Changing a minibinder against a Sphaerotilus hydrogenase maturation protease

The target is a hydrogenase maturation protease from Sphaerotilus.

Target sequence: MTLPTLVIGIGNLSRGDDALGHCVLDALEAEALPDATFECLPVFQLQPEHALDLVGRPGVLIVDAARADHAPGVELTRLRPGRDASWTSHALSPAALLQLCLDLHTGTPQAVPPVWLLSVAGDRFELGDALSAGAEARLVEAVAQARRWCRDVSA

Starting binder: PRSADEEIREIFDQLERRFLVNPDAFDKFLERYDKRKPVFAGDRPGPYIDSFIERVRQKQDDQEKPAFFDAR

In silico complex, binder last:
């Protein structure tokens, strides 16, 4: 039995453009994608138990908002594992989650799938903010990239 | 200087404390793990996950059983 690809959307829905990850998931679920099978997982913050969700997938896509001055636009990159300051906190970075998954599966590294990060730039992150106009525009591109990723990895 | 095993153990100790306070979160964790078991067949992640689950279950059982001198 083969698990579908997994798309994780990270963010706080109450903080403006921080909702972008969840918005991508909503858009993926709203329309049929006939050549791809995927599962969506909305999360507020990545937690250690989410390492279990990665295992056995053909691939995993993590969608997260970023401040525009750190990662402008919409960027899809292959995620590299690594321990960072989040390793011992209640919320893990995507890289730290991938590292935890690898550390748990040293005897079966092939069970750990390739993981990509789809970074979507946000302009404002205040409590109660709606999506900014820039975020709405970038959301269109982000959804297109996520849909293409799902088809490519599912094939 | 900590070993990777000690760092992983610390993470799971924090997760254990969370699951003992919130049993519903533990149930959701078990559902995640059960859904992945066929993928793990033959090659489980080290002893951490299996030992961790047993440890949480044992401590849940201990919380539900009265001590012999506390007969409620």
């Amino acid at each position: 039995m083969t698990l579908p690809t997994l798309v994780i959307g990270i963010g706080n829905l109450s903080r403006g453009d921080d909702a972008l990850g969840h918005c991508v998931l909503d858009a993926l679920e709203a329309e049929a994608l006939p050549d791809a099978t995927f599962e969506c997982l909305p999360v507020f913050q990545l937690q250690p138990e989410h390492a279990l969700d990665l295992v056995g997938r053909p691939g995993v896509l993590i969608v997260d908002a970023a401040r525009a001055d750190h990662a402008p636009g919409v960027e899809l990159t292959r995620l590299r594992p690594g321990r960072d300051a989040s390793w011992t906190s209640h919320a893990l970075s995507p890289a730290a989650l991938l590292q935890l998954c690898l550390d748990l599966h040293t005897g079966t590294p092939q069970a750990v799938p390739p993981v990509w990060l789809l970074s979507v730039a946000g302009d404002r992150f205040e409590l109660g903010d709606a999506l900014s106009a820039g975020a709405e525009a970038r959301l269109v591109e982000a959804v297109a990239q996520a849909r293409r990723w799902c088809r490519d990895v599912s094939a | 200087p900590r070993s990777a095993d000690e760092e992983i153990r610390e993470i799971f100790d924090q997760l254990e404390r969370r699951f003992l306070v919130n049993p519903d979160a533990f149930d959701k964790f078990l559902e995640r793990y059960d859904k992945r078991k066929p993928v793990f067949a033959g090659d489980r992640p080290g002893p951490y996950i299996d030992s961790f689950i047993e440890r949480v279950r044992q401590k849940q059982d201990d919380q539900e059983k009265p001590a012999f001198f506390d007969a409620r």

All structures and binding effects here are model predictions, and experiments might show something different.

What happens when the starting binder takes Ala4Leu, Gly46Ala and Tyr48Arg together? The predicted effect is negative, and the model cannot place the binder with confidence. Ala4 only grazed the target's Arg83, Gly46 only grazed its Leu104, and Tyr48 had no stable contact, so the old contacts explain little. The starting design remains the parent, the best design so far on which each round builds.

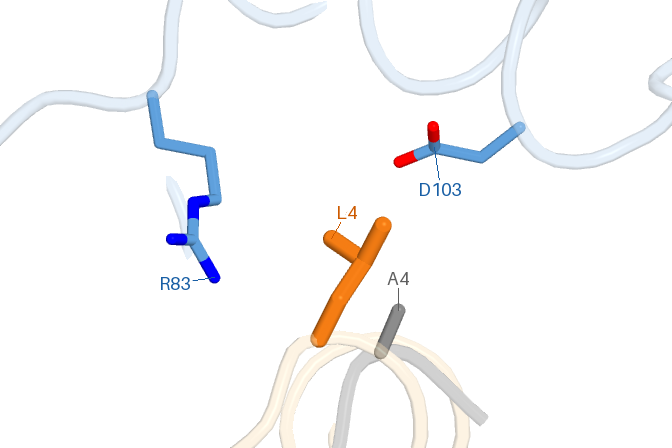
Ala4Leu near the target's Arg83 and Asp103, with the old side chain gray, the new one orange and target residues blue. The close-ups each come from a single predicted structure, whose polar contacts are dashed; the description keeps to bonds found in a majority of the models.

What does Phe29His do in the binder's second helix? Its predicted effect is negative, with no reliable pose. Phe29 lay against the target's Glu49 and Leu52, and the smaller, more polar histidine probably makes a poor cover for that leucine. The change is dropped.

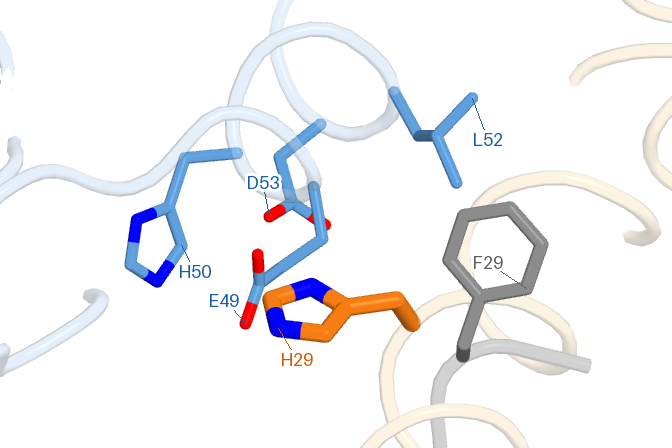
Phe29His with the target's Glu49, His50, Leu52 and Asp53.

How does the binder fare with Gln14Lys and Val39Ala? The predicted effect is positive. Gln14, in the first helix, hardly reached the target's Thr88 and Ser89, whereas the longer lysine donates a hydrogen bond to the Thr88 backbone. Ala39 gives up valine's packing on the target's Leu3 and Val55, only brushing Val55 and Gly56, while the binder's Phe19 gains contact with the target's Glu49. The new bond may outweigh the lost packing, though neither change is tested alone. Both enter the parent.

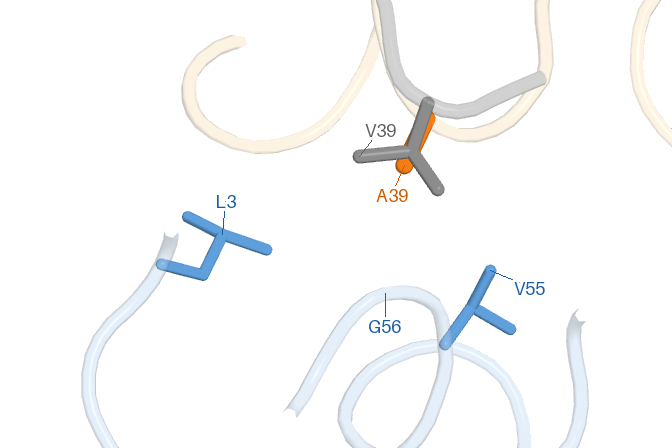
Val39Ala beside the target's Leu3, Val55 and Gly56.

What comes of Leu15Val in the first helix? Here the predicted effect is strongly positive. Leucine rested on the target's charged Glu49, while valine rests on the neighboring Pro48. A compact side chain, branched close to the backbone, seems to fit well against the nonpolar proline ring. Val15 is carried forward.

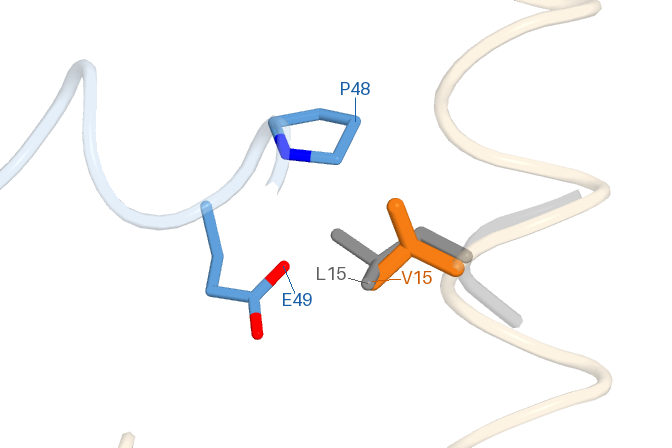
Leu15Val with the target's Pro48 and Glu49.

What follows from Lys14Arg, Arg36Gln and Pro45Ile? Together they have a positive predicted effect. Arg14 lies against the target's Thr88 and hydrogen-bonds to the backbone of Trp87 instead. Arg36 formed a salt bridge with the target's Asp53 but sat near its like-charged Arg57. Neutral Gln36 loses both the attraction and the repulsion, keeps the backbone bond to Leu52, and adds bonds to the backbone of Asp53 and Val55. In the binder's loop, Ile45 keeps proline's contact with the target's Leu104 but not His105. The credit cannot be divided, and all three join the parent.

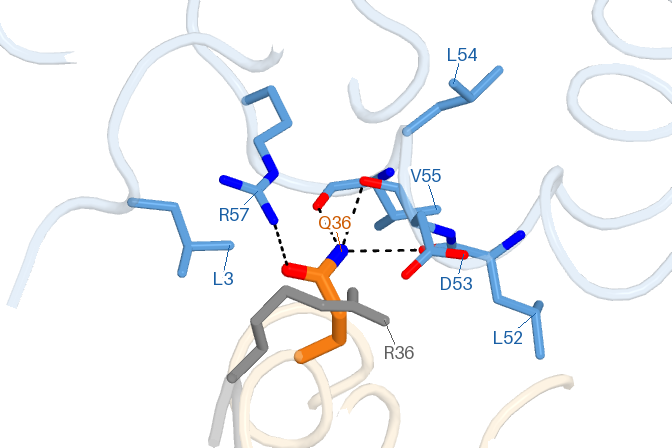
Arg36Gln among the target's Leu3, Leu52, Asp53, Val55 and Arg57.

What if Ile45Val is paired with Ile49Arg? The predicted effect is strongly negative, and no dependable pose emerges. The two isoleucines touched the target's Leu104 and Leu52, respectively. Shortening one and putting a charge on the other plausibly spoils this hydrophobic contact. The parent stays as it is.

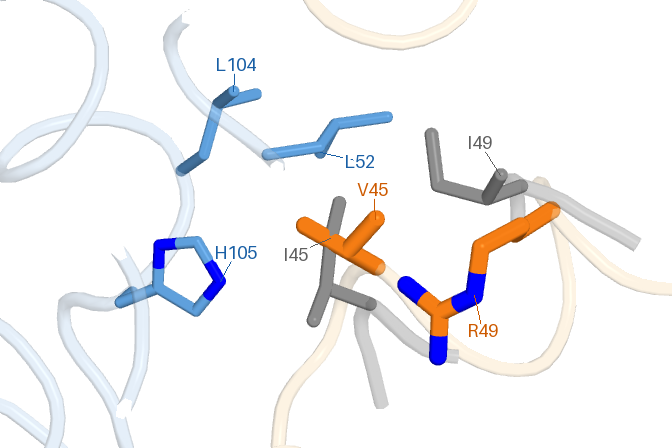
Ile45Val and Ile49Arg near the target's Leu52, Leu104 and His105.

How do Arg18Val and Phe19Lys play out in the first helix? They leave a strongly negative predicted effect and an uncertain pose. Arg18 hydrogen-bonded to the target's Gln47 and formed a salt bridge with Glu49, neither of which a valine side chain can do. The ring of Phe19, which lay on that same glutamate, is gone too. Neither change is kept.

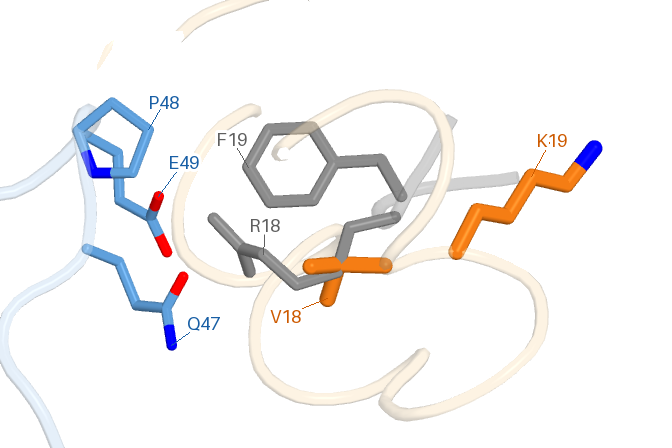
Arg18Val and Phe19Lys facing the target's Gln47, Pro48 and Glu49.

What does Ile45Leu do in the loop? The predicted effect is essentially neutral. Leucine keeps the contact with the target's Leu104 and also reaches Leu52 and His105, so touching more residues does not necessarily improve a design. The parent retains Ile45.

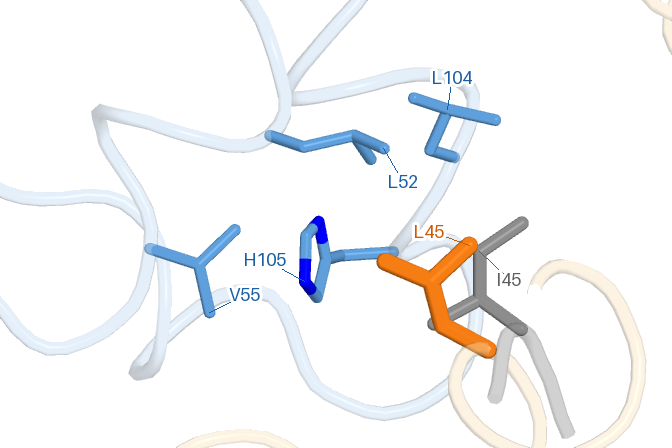
Ile45Leu with the target's Leu52, Val55, Leu104 and His105.

What about Phe29His, Gln36Arg and Phe40Trp, all in the second helix? The model finds a strongly negative predicted effect and cannot settle on a pose. In the parent all three positions meet the target's Leu52, the rings by packing and Gln36 through a backbone hydrogen bond. His29 was unfavorable alone and is a likely contributor, Arg36 was accommodated in earlier designs, and tryptophan's bulk cannot be judged separately. The set is discarded.

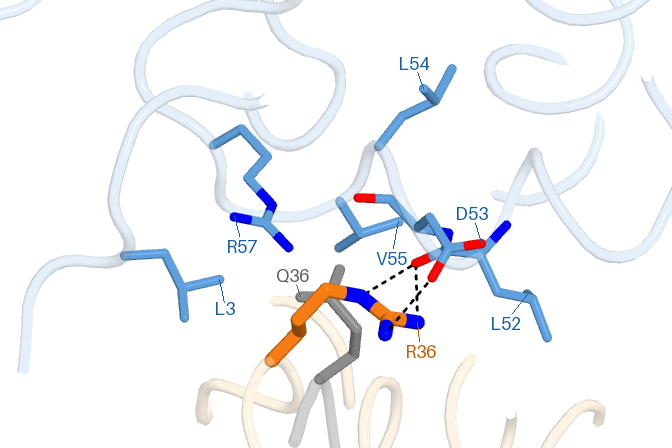
Gln36Arg near the target's Leu3, Leu52, Asp53, Val55 and Arg57.

Where do Val15Glu and Arg44Gln lead? To a strongly negative predicted effect. Glu15 still touches the target's Pro48 but brings a negative charge close to Glu49. In the binder's loop, Gln44 loses arginine's hydrogen bond to the target's Thr106 and finds no lasting partner. Both the repulsion and the lost bond could matter, and the parent is unchanged.

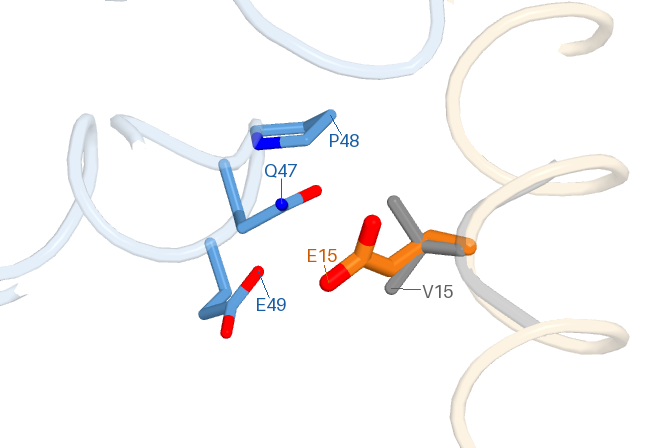
Val15Glu beside the target's Gln47, Pro48 and Glu49.

How does the design respond to Ile11Phe and Lys35Val? The predicted effect is strongly negative, and the binder shifts on the target. Ile11 fitted against the target's Pro48, Trp87 and Leu100, while the larger ring meets Pro48, Leu52 and Leu104. Val35 trades a salt bridge with the target's Glu39 for contact with Leu3. Despite new packing by the binder's Val15 and Arg18, its Glu7 loses a salt bridge to the target's Arg83, and its Ile8 leaves the target's Asp103 and Leu104. The ring may be displacing the first helix. Both changes are set aside.

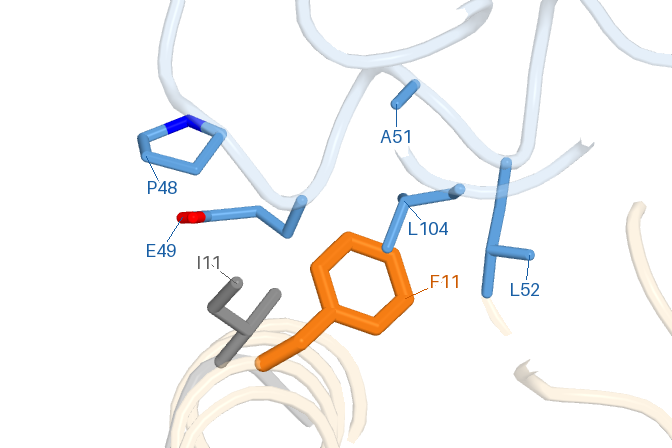
Ile11Phe with the target's Pro48, Leu52 and Leu104, the old binder laid onto the new pose.

What results from Arg18Lys with Arg32Leu? A strongly negative predicted effect, without a trustworthy pose. Arg32 lay against the target's Leu41 and formed a salt bridge with Asp53, which leucine cannot replace. Lys18 keeps a positive charge for the target's Glu49 but lacks arginine's broad hydrogen-bonding tip. The parent keeps both arginines.

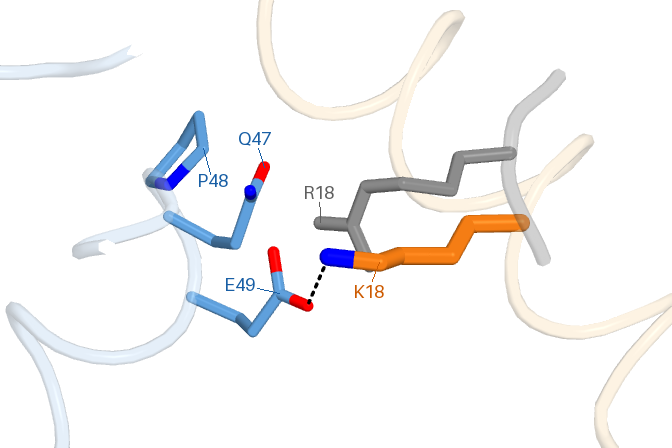
Arg18Lys near the target's Gln47, Pro48 and Glu49.

And if Arg18Lys comes with Glu7Lys and Ala39Ser? This round also has a strongly negative predicted effect. Lys18 preserves the hydrogen bond to the target's Gln47 and the salt bridge to Glu49, though it no longer packs on Gln47. Ser39 touches the target's Val55 just as alanine did. Lys7 gains contact with the target's Trp87 and avoids glutamate's repulsion with Asp103, but turns a salt bridge with Arg83 into a meeting of like charges. That reversal is a plausible cost, though it is not isolated. Nothing is carried forward.

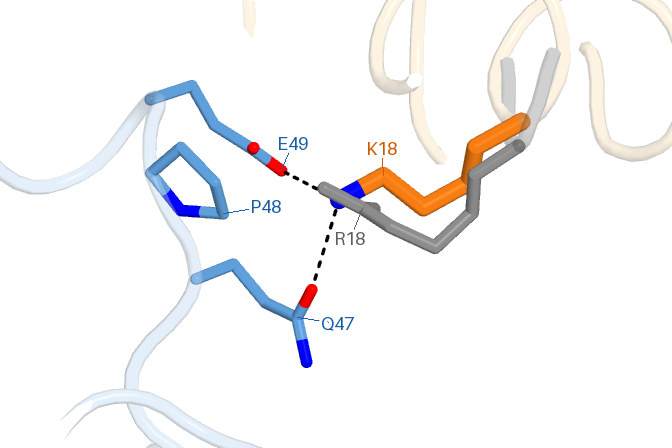
Arg18Lys with the target's Gln47, Pro48 and Glu49.

What do Arg32Met and Phe40Met do to the second helix? Their predicted effect is strongly negative, and the binder's placement becomes uncertain. Methionine has neither the charge that paired Arg32 with the target's Asp53 nor the flat ring that Phe40 laid on its Leu52 and Val55. Either loss could be responsible, and the parent stands.

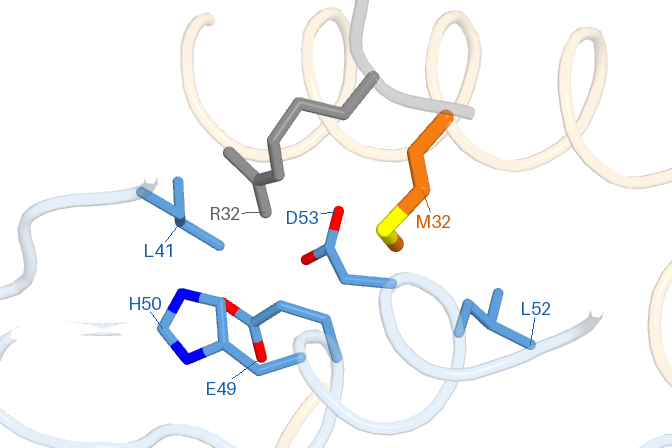
Arg32Met among the target's Leu41, Glu49, Leu52 and Asp53.

How do Ile8Leu and Phe19Ile turn out? The predicted effect is strongly negative, although both positions stay hydrophobic. Leu8 holds on to the target's Leu104 but loses Asp103, and Ile19 lacks the ring's contact with Glu49. The binder's Val15 picks up that glutamate, while its Ile11 leaves the target's Trp87. Side-chain shape seems to matter along this helix, and the pair is dropped.

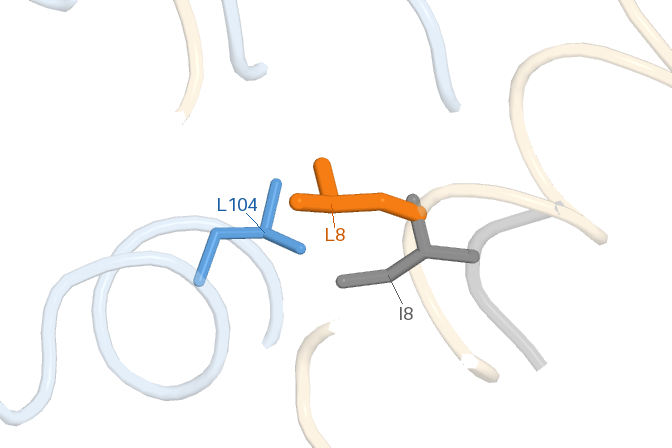
Ile8Leu against the target's Leu104, the old binder laid onto the new pose.

What happens with Val15Ile and Phe40Tyr? The predicted effect is positive. Ile15 retains valine's branching and its contact with the target's Pro48 while extending to Glu49 and Leu52. Tyr40 still covers the target's Leu52 and Val55 and adds a hydrogen bond to the Leu52 backbone. Elsewhere, the binder's Glu7 gains a hydrogen bond to the target's Thr106, Ile11 exchanges the target's Pro48 and Trp87 for Asp103 and Leu104, and Ile8 loses the target's Asp103. Both changes appear to add contact while preserving the old fit, and together they make the new parent.

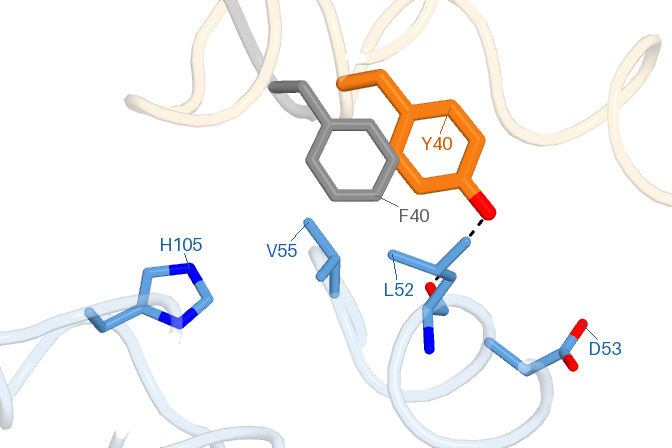
Phe40Tyr with the target's Leu52, Asp53, Val55 and His105.

What is the outcome of Arg14Gln, Ile49Val and Asp50Glu? The predicted effect is about neutral. Gln14 stays on the target's Pro48 but loses arginine's bonds to the backbone of Trp87 and Ser89. In the third helix, Ile49 had only skimmed the target's Leu52, and neither Val49 nor Glu50 makes lasting contact. Other contacts are both lost and gained, including a new hydrogen bond from the binder's Gln36 to the target's Arg57, which may help balance things. The parent is retained.

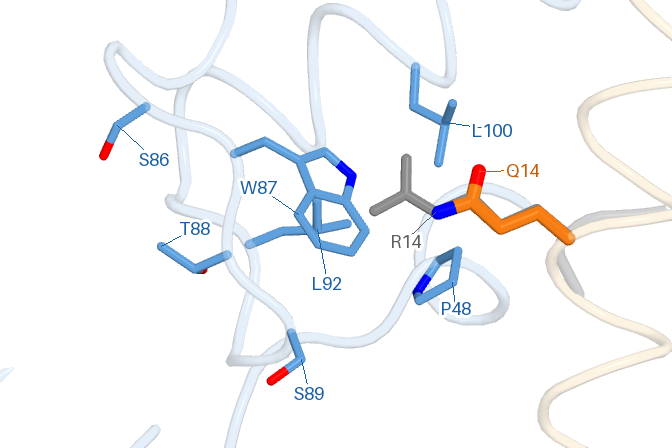
Arg14Gln near the target's Pro48, Trp87, Thr88 and Ser89.

What about Glu7Gln together with Gln36Leu? Overall, the predicted effect is close to neutral. Gln7 removes the repulsion with the target's Asp103, packs against it and bonds to its backbone, while keeping the bond to Thr106. Leu36 still touches the target's Asp53 but gives up glutamine's backbone hydrogen bonds, and the binder's Arg14 loses its own. Gains and losses may cancel, and neither change is adopted.

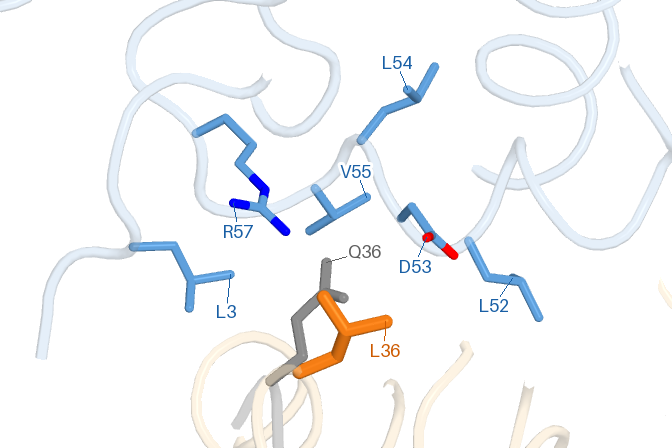
Gln36Leu among the target's Leu3, Leu52, Asp53, Val55 and Arg57.

How does the parent fare with Arg14Asn, Ile15Val and Arg44Ser? The predicted effect is negative. All three side chains are shorter. Asn14 no longer holds the target's Pro48 or the backbone of Trp87 and Ser89, Val15 keeps the target's Pro48 and Glu49 but loses Leu52, and Ser44 lets go of its His105 and Thr106. Some new packing elsewhere on the first helix apparently fails to compensate, and the parent stays.

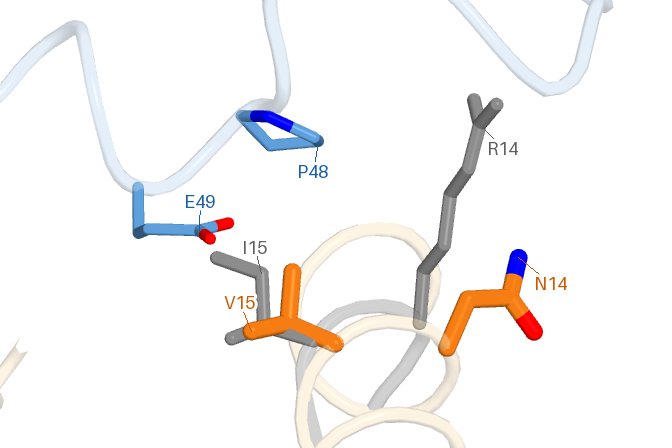
Arg14Asn and Ile15Val by the target's Pro48 and Glu49, the old binder laid onto the new pose.

Which design comes out best? It is the parent formed by Val15Ile and Phe40Tyr. Relative to the start it carries Gln14Arg, Leu15Ile, Arg36Gln, Val39Ala, Phe40Tyr and Pro45Ile, with a strongly positive predicted effect and a confidently modelled interface.

Final binder: PRSADEEIREIFDRIERRFLVNPDAFDKFLERYDKQKPAYAGDRIGPYIDSFIERVRQKQDDQEKPAFFDAR

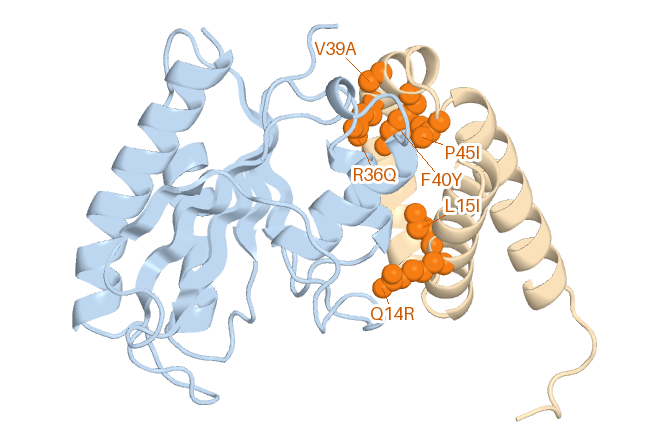
The final complex, with the target pale blue, the binder pale orange and side chains that differ from the start as orange spheres.

What does this target want from a binder? The predictions favor hydrophobic cover for its Pro48, Leu52, Val55 and Leu104. On the binder, that means valine or isoleucine at 15, isoleucines at 8 and 11, phenylalanine at 29, tyrosine or phenylalanine at 40, and isoleucine or leucine at 45. Around this patch they favor Arg18 and Phe19 against the target's Gln47 and Glu49, Arg32 against its Asp53, and Arg44 against its His105 and Thr106. The binder's Arg14 and Gln36 reach the target's backbone, although both were replaced in combinations with little net effect.

The clearest single lessons are the predicted gain from Leu15Val and the loss from Phe29His. Less certainly, since these changes came in groups, the predictions disfavor a negative charge at binder position 15, a positive charge at 7 or 49, a bulky ring at 11, and giving up the arginines at 18, 32 and 44.